The challenge at this site on bacterial single-stranded DNA-binding protein is to satisfy three kinds of chemistry at once: exposed hydrophobic side chains, strand backbone available for hydrogen bonding, and positively charged arginines. The binder is a nanobody. All structures and binding changes described here come from computation, and none has been checked by experiment.

Target sequence: MAFGLNRCELIGRLGADVTVNHLASGGRVANLSVATDESYLRNGERVDRTEWHRLVTFQDGLIDMLEKNARKGRLVYVEGKLQTRRWKKDGEDSDRFSTEILIVPGCRVQFLERPNGNGGGHAAPPAQEAAAPQGGAPESMQDFDDDIPF

Starting nanobody: QVQLVESGGGLVQPGGSLRLSCAASGFTFENYIMNWVRQPPGKGLEWVSGILDGDIYITYADSVEGRFTIIRDNDKKMVYLQMTSLKTEDTAVYYCAKDNYPIGDTSPGTSTLTSEGQGTQVTVSS

Modelled complex:
Amino acid sequence: MAFGLNRCELIGRLGADVTVNHLASGGRVANLSVATDESYLRNGERVDRTEWHRLVTFQDGLIDMLEKNARKGRLVYVEGKLQTRRWKKDGEDSDRFSTEILIVPGCRVQFLERPNGNGGGHAAPPAQEAAAPQGGAPESMQDFDDDIPF
Amino acid sequence: QVQLVESGGGLVQPGGSLRLSCAASGFTFENYIMNWVRQPPGKGLEWVSGILDGDIYITYADSVEGRFTIIRDNDKKMVYLQMTSLKTEDTAVYYCAKDNYPIGDTSPGTSTLTSEGQGTQVTVSS
């Protein structure tokens, strides 16, 4: 039985499309990179600050959904648990540490904007236009009146 | 170096049970998916089961699902394979294997397995 609580949630934008690796067992693992905007004011001036989070899941159904929906710049709500892993890259003597958010069964992942949110109803540009959150056509997040994202 | 030492095999009748053990050392055990693979007589390697944590990633080959249970003990750095309802087709040398998936690697691809042990023989016969 687990005796602690390890739960993490965030809302942020994808830094890249989902990456899927295939395991020797035939299973899959998906990786996401999510940015949270943690900018603040100092002496009346904006200080830009972005925190990057690594998300991991092994769930096939979720991976299928992510392959269809997880595009660079999209706004996502994610629940998961924190895990810090120690690992060693081939040819290196010292350990490295990486903190990840594991999306486990019972955790939600929900995209918070419509998938082709280009303004004016145009189709999304080809994938090589990788500008993060395009002024896209469901501008519903932009309809927050620039006050507070949900 | 990675070391994986299998034990617990033996001769058993069809319908019987065995529990295989794998002692691991030489790597950060809890960070890797651990697997059982087997080699039936005169055949190549066949993947059997894999586990990272029971609530994160645990899988079985169709041929053993419902009969075999993979168990992991990170404190003791052990992996087990509890086998029940054994069939003659389960006769094989069983190997413990570490999945080499590097955490943080976002390059597309398929991971590989490392098996360093001698394996343990399971023989199911009347």

Numbering runs sequentially along each chain, not by an antibody scheme. Each mutant is compared with the baseline, the best design so far.

## Mutant 1

I33F with I56V gives a poorer predicted binder. In the baseline, Ile33 of the first binding loop (CDR1) rests against target Leu23, and Ile56 of CDR2 against target Phe58. Enlarging one and shortening the other may spoil the hydrophobic fit, although the mutant cannot be placed reliably on the target.

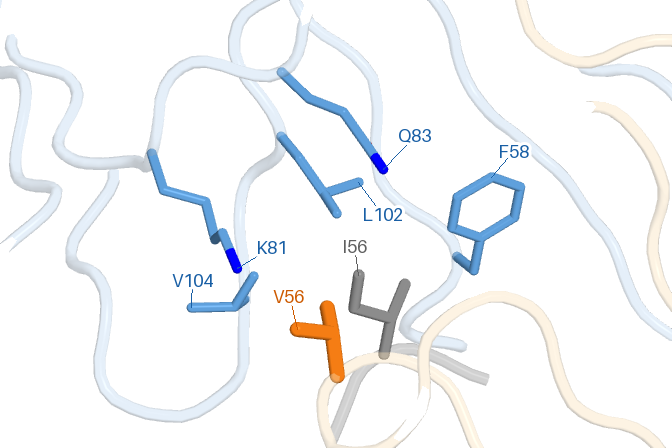
I56V near target Phe58, Leu102 and Val104, with the old side chain gray, the new one orange and target residues blue. Here and below, any dashes link polar atoms that lie close in one sampled model; a bond that most other predictions lack is treated as absent in the text.

## Mutant 2

With I103W and S111V, both in CDR3, predicted binding is reduced. Binder Ile103 originally lies against target Arg85, while binder Ser111 hydrogen-bonds to the backbone of target His22 and Ala24. No dependable pose emerges; tryptophan may be too bulky, and valine lacks serine's hydroxyl.

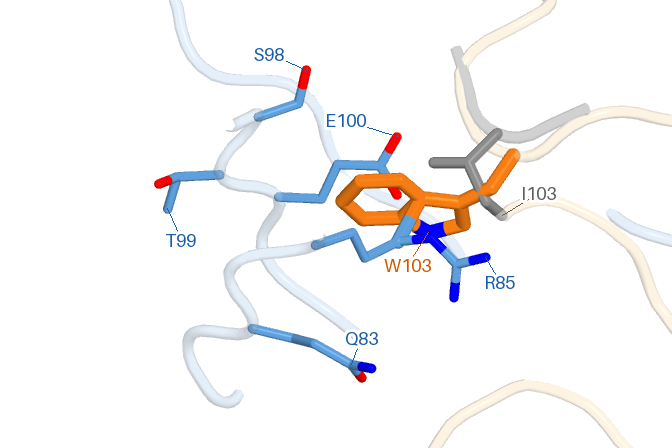
I103W beside target Gln83, Arg85 and Glu100.

## Mutant 3

N31V and G109P together reduce predicted binding. Binder Asn31 in CDR1 contacts target Arg85 and bonds to the Arg86 backbone, while Gly109 in CDR3 pairs its backbone with that of target His22. Valine has no polar side chain and proline no backbone NH, so either bond could suffer, but the new geometry is uncertain.

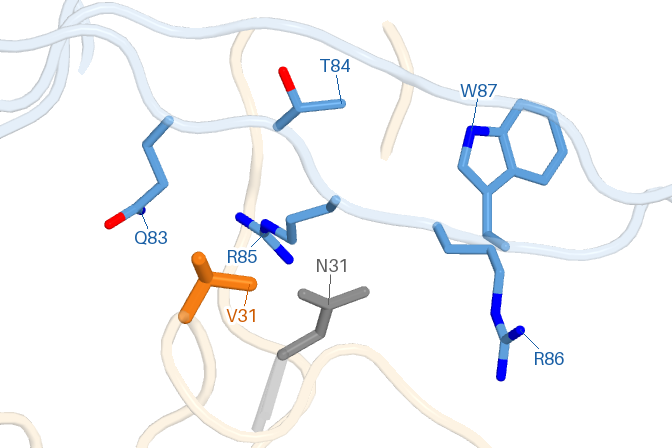
N31V near target Arg85, Arg86 and Trp87.

## Mutant 4

The D99Y and I103W mutant is a much poorer predicted binder. Asp99, at the start of CDR3, only grazes target Leu23 and Ala24, and binder Ile103 meets target Arg85. Two large rings may crowd the loop, though there is no trustworthy pose to show it.

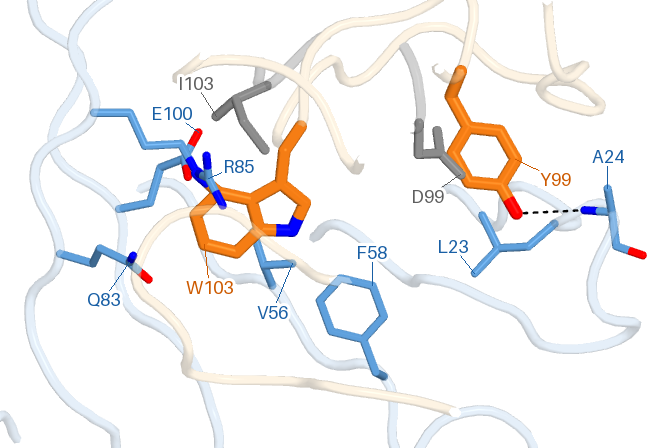
D99Y and I103W with target Leu23, Ala24, Phe58 and Arg85.

## Mutant 5

T28D with T112L sharply reduces predicted binding. Thr28 in CDR1 leans on target Arg86, and Thr112 in CDR3 brushes target Ala24. Aspartate might be expected to suit an arginine, so these contacts do not explain the loss, and the mutant's placement is unresolved.

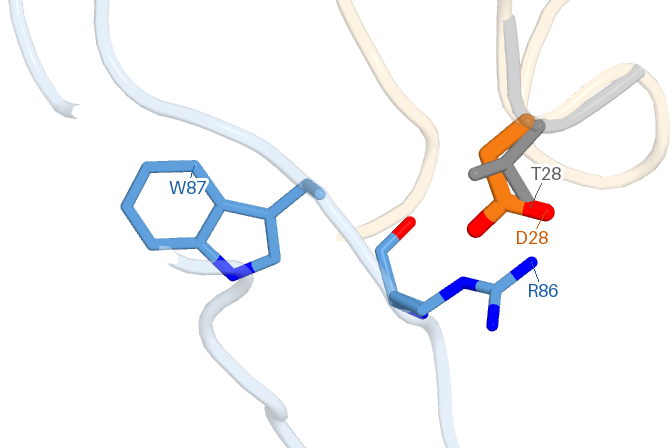
T28D near target Arg86 and Trp87, with the mutant laid onto the baseline pose.

## Mutant 6

After I56L and T110R, predicted binding is essentially unchanged. Binder residue 56 trades target Phe58 for Leu102, while residue 110 in CDR3 stays against target His22. Binder Asp99 gains a hydrogen bond to the target Ala24 backbone. Exchanging hydrophobic partners may be roughly neutral, and neither substitution is kept.

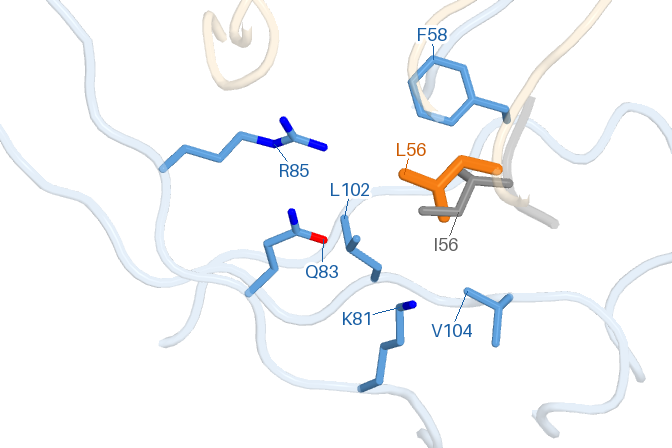
I56L among target Phe58, Leu102 and Val104.

## Mutant 7

G54P with P108S gives a better predicted binder. Position 54 in CDR2 has no stable target contact before or after, and position 108 in CDR3 still only skims target Asn21. Elsewhere, binder Glu30 gains a salt bridge to target Arg86. The benefit may arise indirectly through loop shape and cannot be assigned to either substitution. Both enter the baseline.

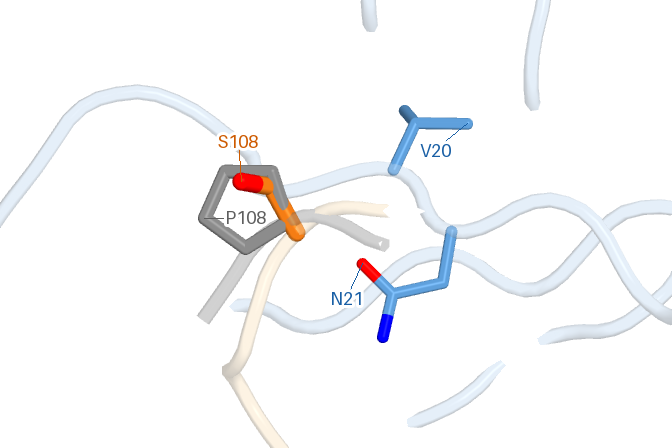
P108S beside target Val20 and Asn21.

## Mutant 8

Combining N31Q and D99Y greatly reduces predicted binding. In the new baseline, binder Asn31 and Asp99 hydrogen-bond to the target backbone at Arg86 and Ala24, respectively. Larger side chains may not fit these bonds, although the mutant complex is too uncertain to tell.

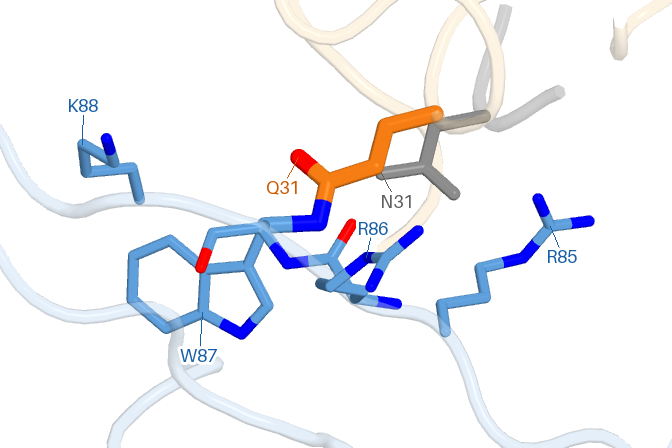
N31Q near target Arg85, Arg86 and Trp87.

## Mutant 9

E30Q and Y57H yield a far poorer predicted binder. In CDR1, Gln30 replaces the salt bridge to target Arg86 with a bond to its backbone and contact with target Trp87. In CDR2, Tyr57 touches target Leu23, Gly27 and Phe58 and hydrogen-bonds to Ser25 and the Gly27 backbone; histidine retains only Phe58. Binder Asn31 also loses its contacts, and binder Thr106 exchanges target Asn31 for Thr19. Lost charge and a shorter aromatic reach may both contribute.

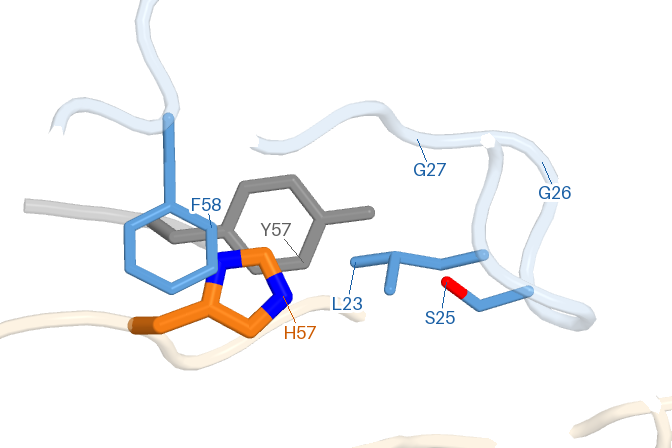
Y57H with target Leu23, Ser25, Gly27 and Phe58.

## Mutant 10

With N31E and S107Q, predicted binding is strongly reduced. Binder Asn31 normally bonds to the target Arg86 backbone, and the backbone of Ser107 in CDR3 bonds to target Asn21. The new contacts cannot be established, but longer side chains may disturb these bonds despite glutamate's complementary charge.

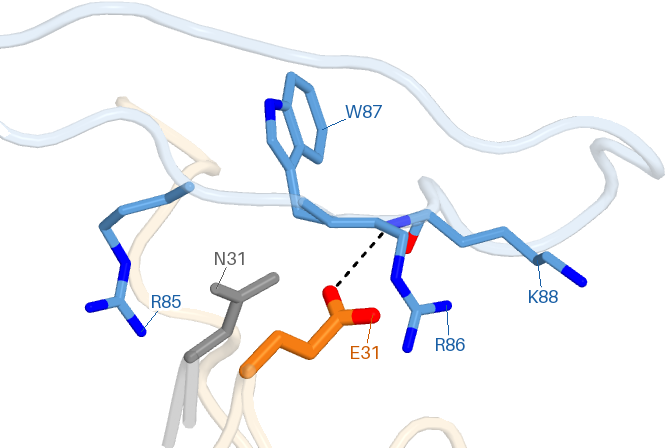
N31E near target Arg85, Arg86 and Lys88.

## Mutant 11

The E30W and Y101F mutant is a much poorer predicted binder. Binder Glu30 pairs with target Arg86, while Tyr101 in CDR3 lies across target Asn21, Leu23 and Val29 and hydrogen-bonds to target Asn31. No reliable pose results; the missing charge, missing hydroxyl or added bulk could each be responsible.

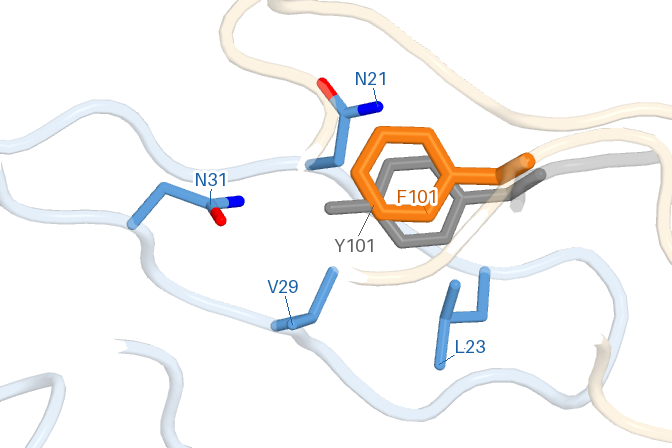
Y101F among target Asn21, Leu23, Val29 and Asn31.

## Mutant 12

I33L with I103V reduces predicted binding. Binder Leu33 only grazes target Leu23 and Phe58, whereas isoleucine sits against Leu23. Binder Val103 still touches target Arg85 but loses the hydrogen bond to it, and exchanges target Val56 and Phe58 for Trp87 and Ser98. The pose shifts, rearranging CDR1 hydrogen bonds and separating binder Glu30 from target Arg86 and binder Ile56 from target Phe58. Side-chain shape appears to matter beyond hydrophobicity alone.

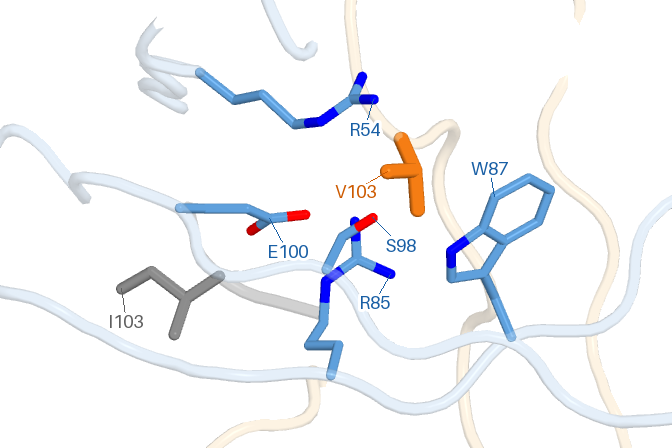
I103V near target Arg85, Trp87 and Ser98, with the old binder laid onto the new pose.

## Mutant 13

With L52F and P102E, predicted binding is greatly improved. In CDR2, Phe52 keeps leucine's contact with target Phe58, now between two aromatic rings. In CDR3, Pro102 has no lasting partner, whereas Glu102 forms a salt bridge with target Arg85. The binder Thr106 backbone also gains a bond to target Thr19. Aromatic packing and charge pairing may both help, and the two substitutions are carried forward.

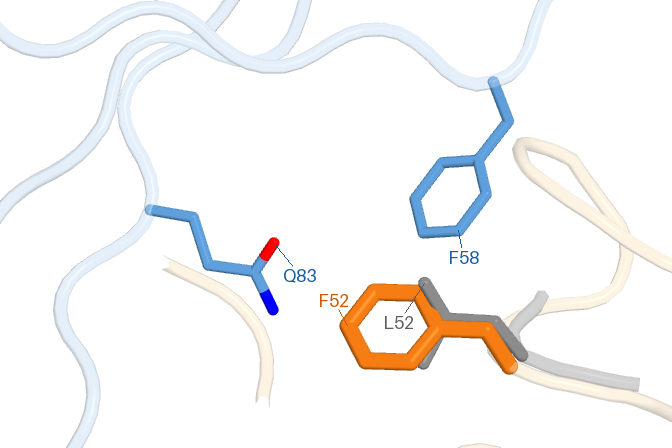
L52F beside target Phe58 and Gln83.

## Mutant 14

N35R and Y101V make a far poorer predicted binder. Binder Asn35, at the end of CDR1, lightly touches target Ser25, and binder Tyr101 covers the patch around target Leu23. Valine probably cannot span that patch, and arginine may be hard to accommodate, but the binding mode is undetermined.

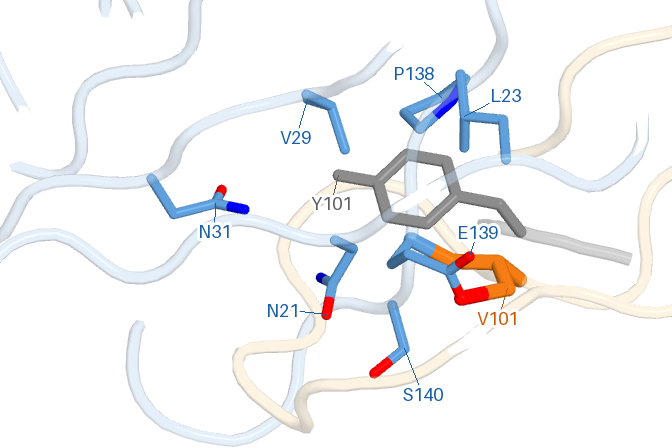
Y101V with target Asn21, Leu23, Val29 and Asn31.

## Mutant 15

I56M with Y101Q leaves predicted binding greatly reduced. Binder Met56 keeps target Phe58 and Val104 and adds Thr57 and Leu102, while binder Asp55 gains a salt bridge to target Lys81. Binder Gln101 still touches target Asn21 and Leu23 and bonds to Asn21, but loses target Val29 and Asn31. The bond from binder Thr106 to target Thr19 also disappears. Losing tyrosine plausibly outweighs the added contacts, though its effect is not isolated.

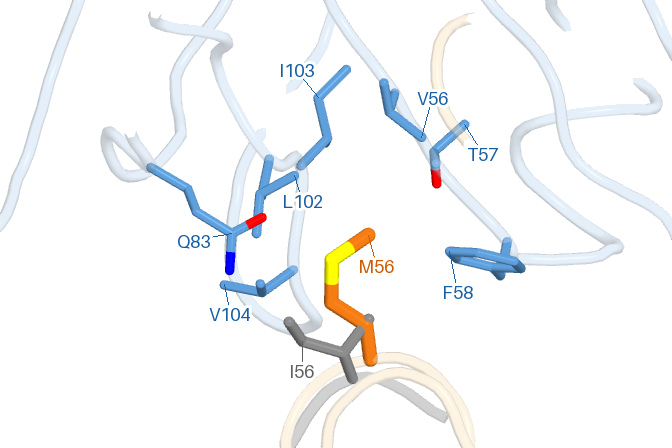
I56M among target Thr57, Phe58, Leu102 and Val104.

## What the predictions favor

The best design is mutant 13, carrying L52F, G54P, P102E and P108S. It is a far better predicted binder than the start, with an interface modelled at moderate confidence.

Final sequence: QVQLVESGGGLVQPGGSLRLSCAASGFTFENYIMNWVRQPPGKGLEWVSGIFDPDIYITYADSVEGRFTIIRDNDKKMVYLQMTSLKTEDTAVYYCAKDNYEIGDTSSGTSTLTSEGQGTQVTVSS

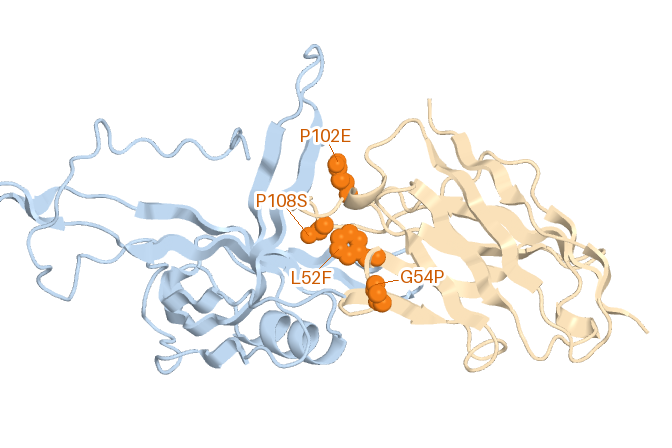
The final complex, with the target pale blue, the binder pale orange and side chains that differ from the start as orange spheres.

Because all substitutions come in pairs, preferences at single positions are inferences. The predictions favor a close hydrophobic fit over target Leu23 and Phe58, supplied by binder Ile33, Phe52, Ile56 and Ile103, with leucine apparently tolerated at 56. Binder Tyr57 and Tyr101 combine ring packing with hydrogen bonds. Near target Arg85 and Arg86, the favored binder residues are an acidic Glu102 and a compact, polar Asn31. Binder Glu30 is also retained, although its salt bridge is not among the final contacts.

Binder Asp105, Thr106, Ser107, Gly109 and Ser111 hydrogen-bond through their backbones, so the shape of CDR3 appears worth preserving. The predictions disfavor designs that replace binder Asn31 or either of these tyrosines, add bulk at binder positions 35 or 99, or reshape the isoleucines at 33 and 103.